# A nanobody against an ant ABC transporter fragment

How can one protein grip a surface that is both charged and oily? Acidic side chains need polar partners when they are covered, while their nonpolar neighbours favor close hydrocarbon packing. This site poses both demands. It belongs to a sequence from the ATP-binding cassette sub-family G member 4-like protein of Dinoponera quadriceps, and the binder is a nanobody (VHH).

Target sequence: MSCYVMQENVVQPNLTVIEAMTFAADLKLGKRKSRFEKCVIIDEILNTLRLSASRNTTSEKLSGGEKKRLMIALELVNNPPIIFLDEPTR

Starting nanobody: QVQLVESGGGLVQAGGSLRLSCAASGSIANILRMGWYRQAPGKQRELVAAILPSGTTMYADSVKGRFTISRDNAKNTVYLQMNSLKPGDTAVYYCNLRILEDLRVLDYWGQGTQVTVSS

Modelled complex:
């Protein structure tokens, strides 16, 4: 199993919205951001995408619209240019 | 362009209070949050309080119960009420605005205002 397959499983069906966002923030923002600042970043994105009420809902139980917004939310945590360079691989 | 102007800093004795203000001007859309950071000499800038468009507030443990962030949406102004100040709160305080523009997060910063708490 390659690491790319594991990265595609970031939105695993058994993870809640907050668990998925926390994992993404830890992975993509590293240790340079404090835990408090990571929590603020997560909450600002969930608020903007109207996912705050679903924070404790597992990804598999989200509506289709909520799942789409979660995928966008996970991308917004990753605002550094380095991740965009990884995206162009085919 | 967005400009942030902080005011309200100064010298205060321990146990005292100050109220910081930050006025945002310019083209402002799709606010993710407004917040206050502080930086003491020789230390990294740290987030101390944030407020979301929903009105939700969040505080670092070091300031919970003593600091209150609030916002006047009509004026795009955020405030930080600082009570029970301690010498450890001495720092330059920076206003921060985070905006979502074209699926990019943009950060804007004020020039900072000095808060000095004497023992």
């Amino acid at each position: 199993m390659s690491c790319y397959v594991m990265q595609e499983n970031v939105v695993q069906p058994n993870l809640t919205v907050i668990e998925a966002m926390t994992f993404a923030a830890d992975l993509k923002l590293g240790k340079r951001k404090s835990r408090f600042e990571k929590c603020v970043i997560i909450d600002e994105i969930l608020n903007t995408l109207r996912l705050s009420a679903s924070r404790n809902t597992t990804s598999e139980k989200l509506s289709g619209g909520e799942k789409k917004r979660l995928m966008i939310a996970l991308e917004l945590v990753n605002n550094p240019p380095i991740i965009f360079l990884d995206e162009p691989t085919r | 362009q967005v400009q942030l102007v902080e005011s309200g800093g100064g010298l205060v004795q321990a146990g005292g209070s100050l109220r910081l203000s930050c006025a945002a001007s310019g083209s402002i859309a799709n606010i993710l949050r407004m917040g206050w950071y502080r930086q003491a000499p020789g230390k990294q800038r740290e987030l101390v309080a944030a407020i979301l468009p929903s009105g939700t507030t969040m505080y670092a443990d070091s300031v919970k119960g003593r600091f209150t962030i609030s916002r006047d949406n009509a004026k795009n102004t955020v405030y930080l009420q600082m009570n029970s100040l301690k010498p450890g709160d001495t720092a330059v305080y920076y206003c921060n605005l985070r905006i979502l523009e074209d699926l990019r997060v943009l950060d804007y910063w004020g020039q900072g205002t000095q808060v000095t708490v004497s023992s």

All structures here are computed, and each change in binding reflects how a structure prediction model rates the interface, not a measurement. Numbering is sequential along each chain, with no antibody scheme.

At the start, the nanobody's Arg33 and Arg98 form salt bridges with Glu44 on a target helix, and its Tyr37 hydrogen-bonds to the target's Glu37. Its Leu47 and Met58 cover the target's Phe36 and Val40. Each mutant is made from the working design, the best so far, and compared with it.

## R33K/A50R

What happens with lysine at CDR1 position 33 and arginine at CDR2 position 50?

Result: The mutant is far less likely to bind, by the model, and is dropped. It has no reliable pose. Lysine keeps the charge that Arg33 offers the target's Glu44, but has less reach and fewer hydrogen-bond donors. Arginine may be too bulky where Ala50 sits against the target's Val40. Either substitution could be responsible.

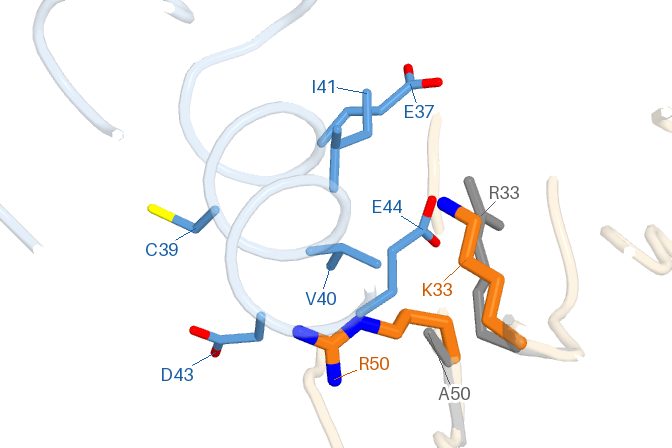
R33K/A50R laid onto the earlier pose near the target's Glu37, Val40 and Glu44, with old side chains gray, new ones orange and target residues blue. Here and below, any dashes link polar atoms that lie close in one sampled model; the text goes by what most predictions agree on, which may be fewer bonds.

## S54D/L103I

How does the design fare with aspartate at CDR2 position 54 and isoleucine at CDR3 position 103?

Result: It scores about level with the working design, which stays. Ser54 only grazes the target's Asn47, whereas Asp54 hydrogen-bonds to it. Leu103 makes little contact, but Ile103 packs against the target's Ile82 and forms a backbone hydrogen bond with Ile83. The nanobody's Leu100 leaves the target's Leu76, which may offset these gains.

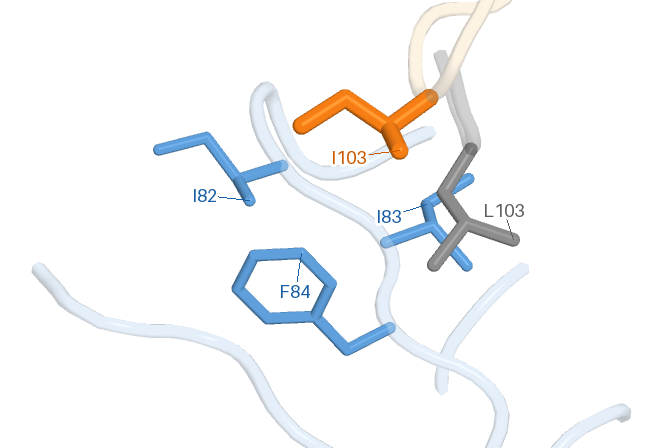
L103I beside the target's Ile82, Ile83 and Phe84, with the old binder laid onto the new pose.

## L32I/R104Y

What follows from isoleucine at CDR1 position 32 and tyrosine at CDR3 position 104?

Result: The pair is computed to be strongly unfavorable and is not kept. The model cannot place it with confidence. Leu32 lies against the target's Glu44 and Thr48, and isoleucine, which branches nearer the backbone, may fit there poorly. Arg104 only brushes the target's Asn79, but its replacement cannot be ruled out as the cause.

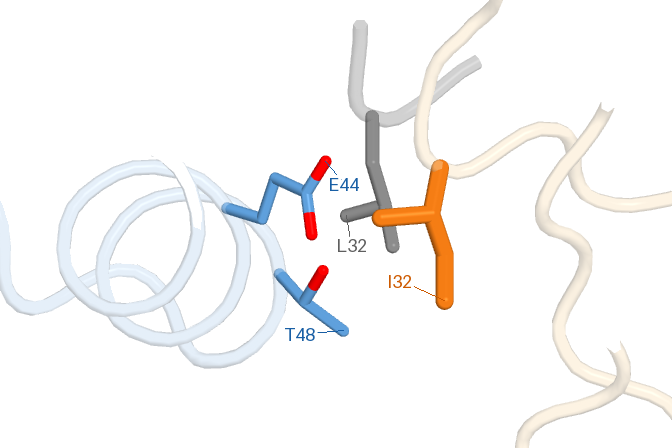
L32I with the target's Glu44 and Thr48.

## D107E

What does lengthening the acidic side chain at CDR3 position 107 do?

Result: The modelled interaction gets much stronger, and this mutant becomes the working design. Asp107 has no stable contact. Glu107 packs against the target's Ile83 and forms backbone hydrogen bonds with Ile82 and Phe84, all in a strand. The nanobody's Val105 moves from the target's Asn79 to Pro81 and bonds to the Ile82 backbone, while its Leu106 packs on Ile82.

CDR3 now pairs with the target like a neighbouring strand in a sheet. The charge is unchanged and the new hydrogen bonds use main-chain atoms, so the extra methylene probably helps by letting the segment settle into this arrangement.

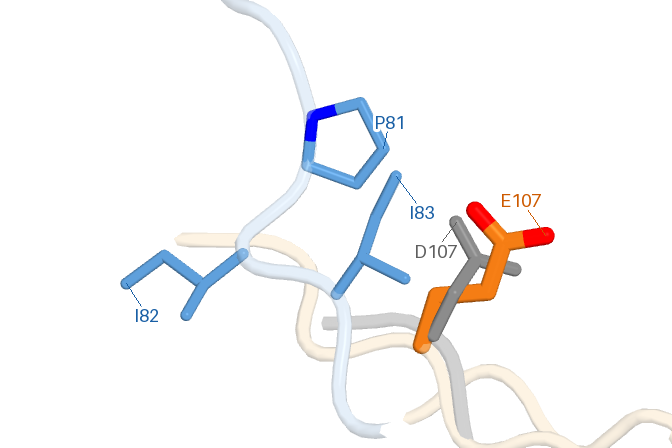
D107E beside the target's Pro81, Ile82 and Ile83, with the old binder laid onto the new pose.

## L52S/L103F

What happens with serine at CDR2 position 52 and phenylalanine at CDR3 position 103?

Result: This mutant scores far below the working design and is set aside. Leu52 packs against the target's Asp43, Glu44 and Asn47, a patch that the smaller serine hardly reaches. Phe103 gains a backbone bond to the target's Ile83 and packs on Leu85. However, the pose shifts, and the nanobody's Leu32, Leu100 and Arg104 lose their packing on the target's Thr48, Leu76 and Ile82, respectively. The new contacts apparently cannot make up for these losses.

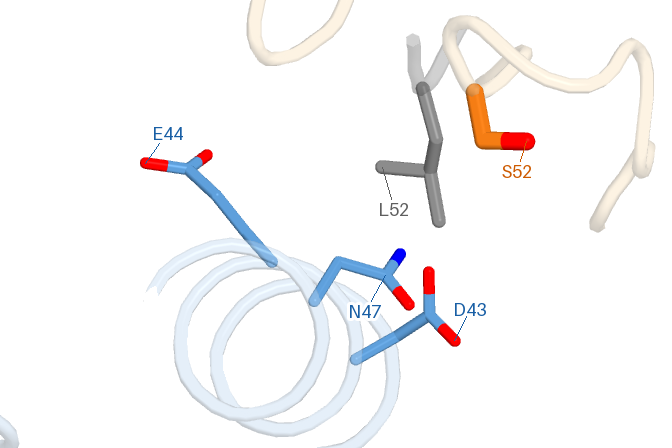
L52S with the target's Asp43, Glu44 and Asn47.

## M58G/R104F

How do glycine at CDR2 position 58 and phenylalanine at CDR3 position 104 affect the design?

Result: By the model, binding becomes much less likely, so neither is kept. No dependable pose emerges. Glycine removes the flexible side chain with which Met58 covers the target's Phe36, Val40 and Asp43. That is a plausible cause, although Arg104, which now rests on the target's Ile82, also changes.

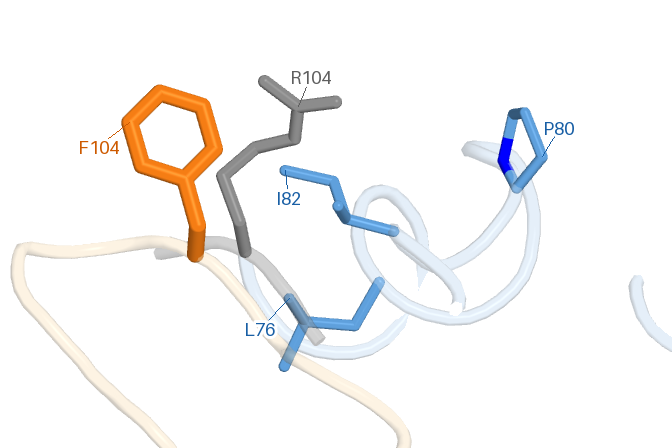
R104F laid onto the earlier pose near the target's Leu76, Pro80 and Ile82.

## Y108V

What does exchanging tyrosine for valine at CDR3 position 108 do?

Result: The modelled interaction gets weaker, and tyrosine stays. Tyr108 packs against the target's Phe84, while valine finds no lasting contact. The nanobody's Leu106 also loses its packing on Phe84, and its Trp109 loses a backbone bond to that residue. The large ring seems to steady this end of the paired strands.

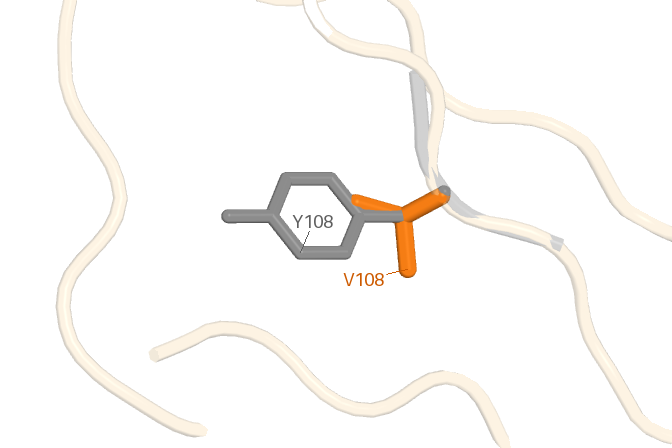
Y108V with the old binder laid onto the new pose, and no target residue near enough to be drawn.

## L32Y/L52M

What follows from tyrosine at CDR1 position 32 and methionine at CDR2 position 52?

Result: The combination is computed to be highly unfavorable and is discarded. Its placement is uncertain. Both leucines pack on the target helix around Glu44. Tyrosine may be too large and methionine too flexible to reproduce that fit, but their effects cannot be separated.

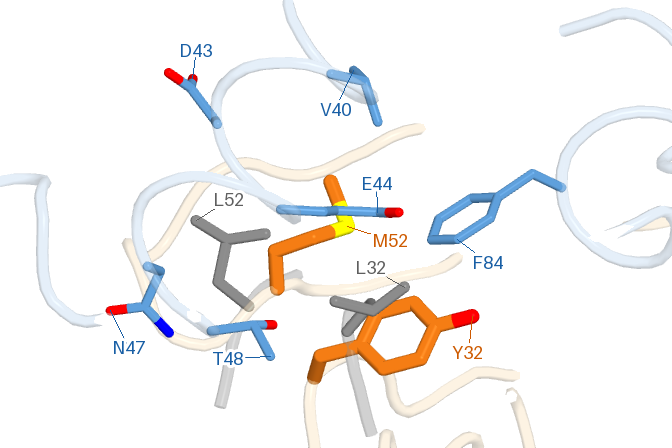
L32Y/L52M with target residues including Asp43, Glu44, Asn47 and Thr48.

## V105A

What happens when valine becomes alanine at CDR3 position 105?

Result: The mutant scores far below the working design, so valine remains. Ala105 still touches the target's Pro81 and keeps the backbone bond to Ile82, so the contacts do not explain the drop. Valine buries more nonpolar surface and favors an extended backbone, and either property may matter.

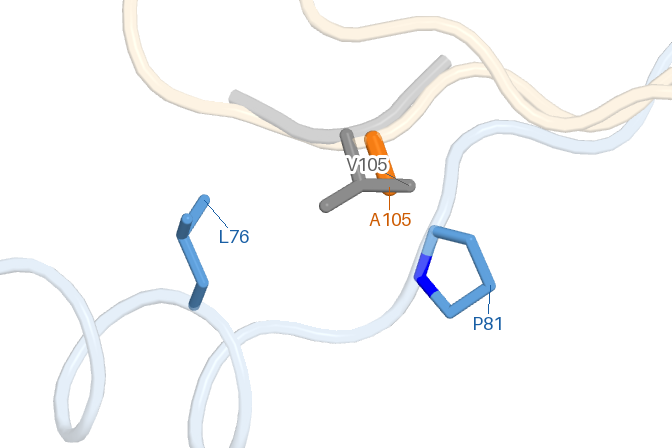
V105A with the target's Leu76 and Pro81.

## L100M/R104Y

How does CDR3 respond to methionine at position 100 and tyrosine at position 104?

Result: The modelled interaction is essentially unchanged, and the working design stays. Met100 keeps leucine's contact with the target's Leu76 and adds Thr48 and Leu49. Tyr104 keeps arginine's contact with the target's Ile82 and adds Asn79. The nanobody's Leu32 and Leu103 also gain packing, while its Ala50 leaves the target's Val40. More contacts need not mean a better prediction.

Tyr104 is tolerated here, which casts suspicion on L32I in the earlier pair, though that mutant had a different background.

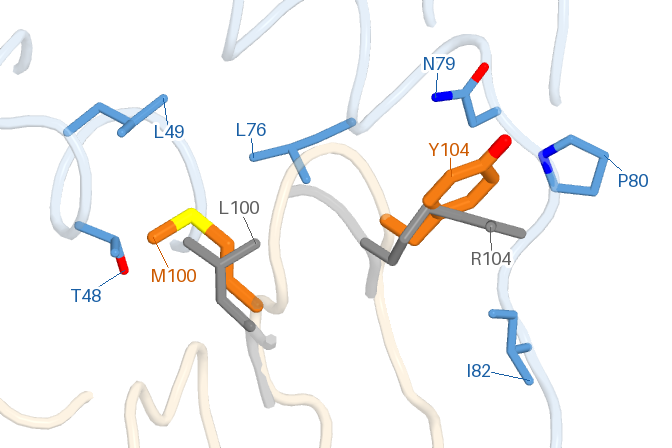
L100M/R104Y with target residues including Thr48, Leu49, Leu76, Asn79 and Ile82.

## S54L/Y59W

What do leucine at position 54 and tryptophan at position 59 do in CDR2?

Result: The model finds this mutant far less likely to bind, and it is dropped. It lacks a trustworthy pose. Ser54 and Tyr59 only skim the target's Asn47 and Phe36, respectively, so lost contacts explain little. The larger side chains might disturb the shape of CDR2.

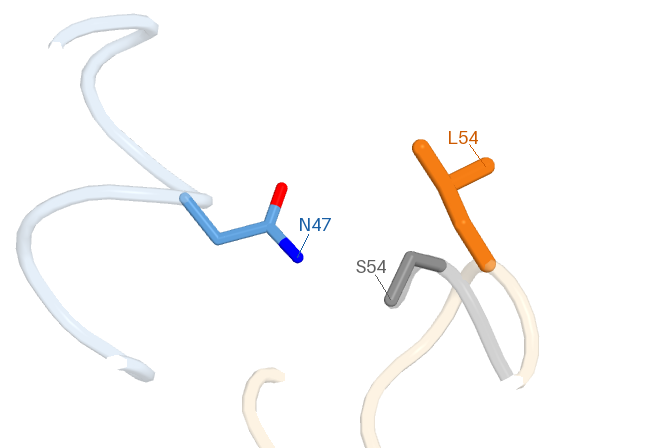
S54L with the target's Asn47.

## I31V/R98S

What happens with valine at CDR1 position 31 and serine at CDR3 position 98?

Result: These substitutions are computed to be very unfavorable together, and neither is retained. The model settles on no clear pose. Ile31 scarcely meets the target's Thr48, whereas Arg98 forms a salt bridge with its Glu44. Short, neutral serine cannot replace that bridge, making R98S the likelier cause, though it is not tested alone.

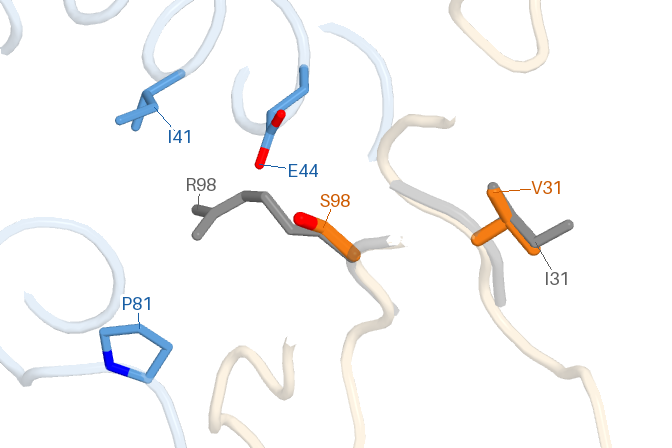
I31V/R98S laid onto the earlier pose near the target's Ile41, Glu44 and Pro81.

## S54L

What does leucine at CDR2 position 54 do by itself?

Result: The modelled interaction gets much weaker, and serine stays. This substitution could therefore account for the S54L/Y59W outcome. Both side chains make only glancing contact with the target's Asn47, so the contacts offer no explanation. Since aspartate was tolerated earlier, the position may prefer a small polar group.

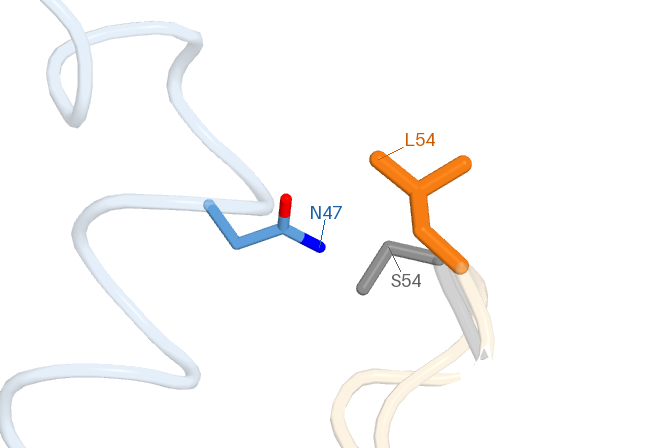
S54L alone, with the target's Asn47.

## E107T/Y108K

How does the design fare with threonine at 107 and lysine at 108 in CDR3?

Result: It scores below the working design and is not carried forward. Thr107 loses glutamate's backbone bonds to the target's Ile82 and Phe84 and merely brushes Asn79. Lys108 lacks tyrosine's packing on Phe84. The pose shifts, and the nanobody's Leu100 and Val105 lose their holds too. Threonine usually suits strands, so strand preference alone seems insufficient to maintain the pairing, though the lysine may be responsible.

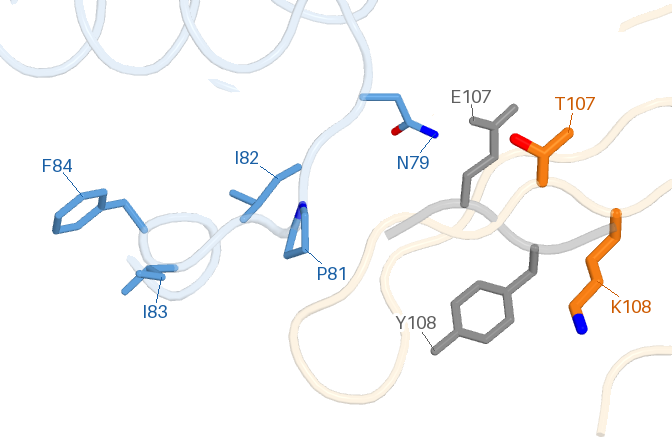
E107T/Y108K with target residues including Asn79, Ile82, Ile83 and Phe84.

## Y59M

What does methionine in place of tyrosine at CDR2 position 59 do?

Result: The mutant is less likely to bind, by the model, so tyrosine is retained. Either residue hardly touches the target's Phe36, leaving the drop unexplained by contacts. Tyrosine may support the nanobody's own structure.

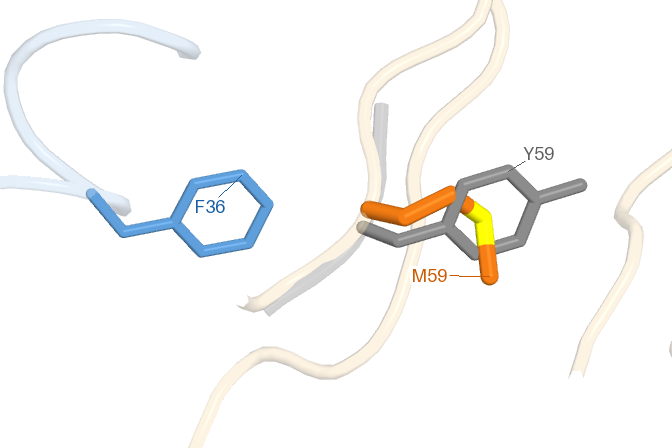
Y59M with the target's Phe36.

## S54D/V105I

What follows from aspartate at CDR2 position 54 and isoleucine at CDR3 position 105?

Result: The pair is computed to be favorable and becomes the working design. Asp54 turns serine's slight contact with the target's Asn47 into a hydrogen bond. Ile105 keeps valine's contacts with the target's Pro81 and Ile82 backbone, and also reaches Ile45 and Leu76. Better filling of this nonpolar patch would fit the poor result with alanine, but neither substitution is tested alone, so the gain belongs to the pair.

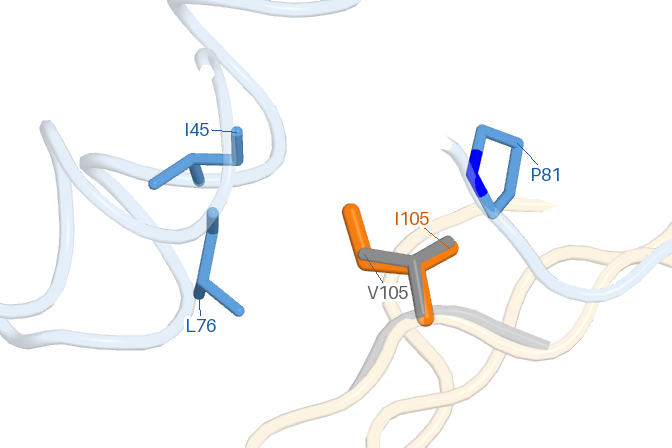
V105I with the target's Ile45, Leu76 and Pro81.

## The final design

The best design overall carries S54D/V105I/D107E. It scores far above the start, and its interface is predicted with confidence.

Final nanobody: QVQLVESGGGLVQAGGSLRLSCAASGSIANILRMGWYRQAPGKQRELVAAILPDGTTMYADSVKGRFTISRDNAKNTVYLQMNSLKPGDTAVYYCNLRILEDLRILEYWGQGTQVTVSS

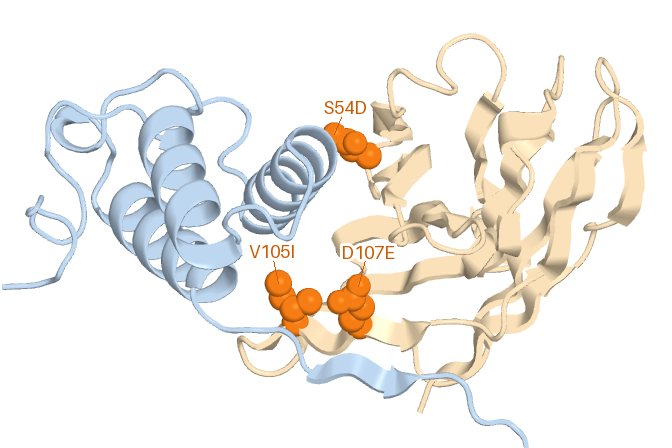
The final complex, with the target pale blue, the binder pale orange and the side chains that differ from the start as orange spheres.

## What this target wants from a binder

Along the target's Ile82 to Asp86, the predictions favor backbone pairing with the nanobody's residues 105, 107 and 109. Glutamate at 107 gives the clearest single gain. The pairing is best supported by a branched nonpolar side chain at 105, facing the target's Ile45, Leu76 and Pro81, and by an aromatic ring at 108 against its Phe84.

On the helix, the favored designs keep the nanobody's Arg33 and Arg98 paired with the target's Glu44, with Leu32 and Leu52 packed alongside. They also keep Met58 and small Ala50 over the target's Val40, and a small polar residue at 54 near its Asn47. Apart from position 54, this evidence comes from double mutants and is less certain. The framework's Tyr37 and Leu47 contact the helix but are never varied.

The predictions argue against shrinking the nanobody's residues 105 or 108, placing leucine at 54, or replacing Tyr59 with methionine. They also discourage trading established contacts for new ones, or assuming that a residue with little target contact is free to change.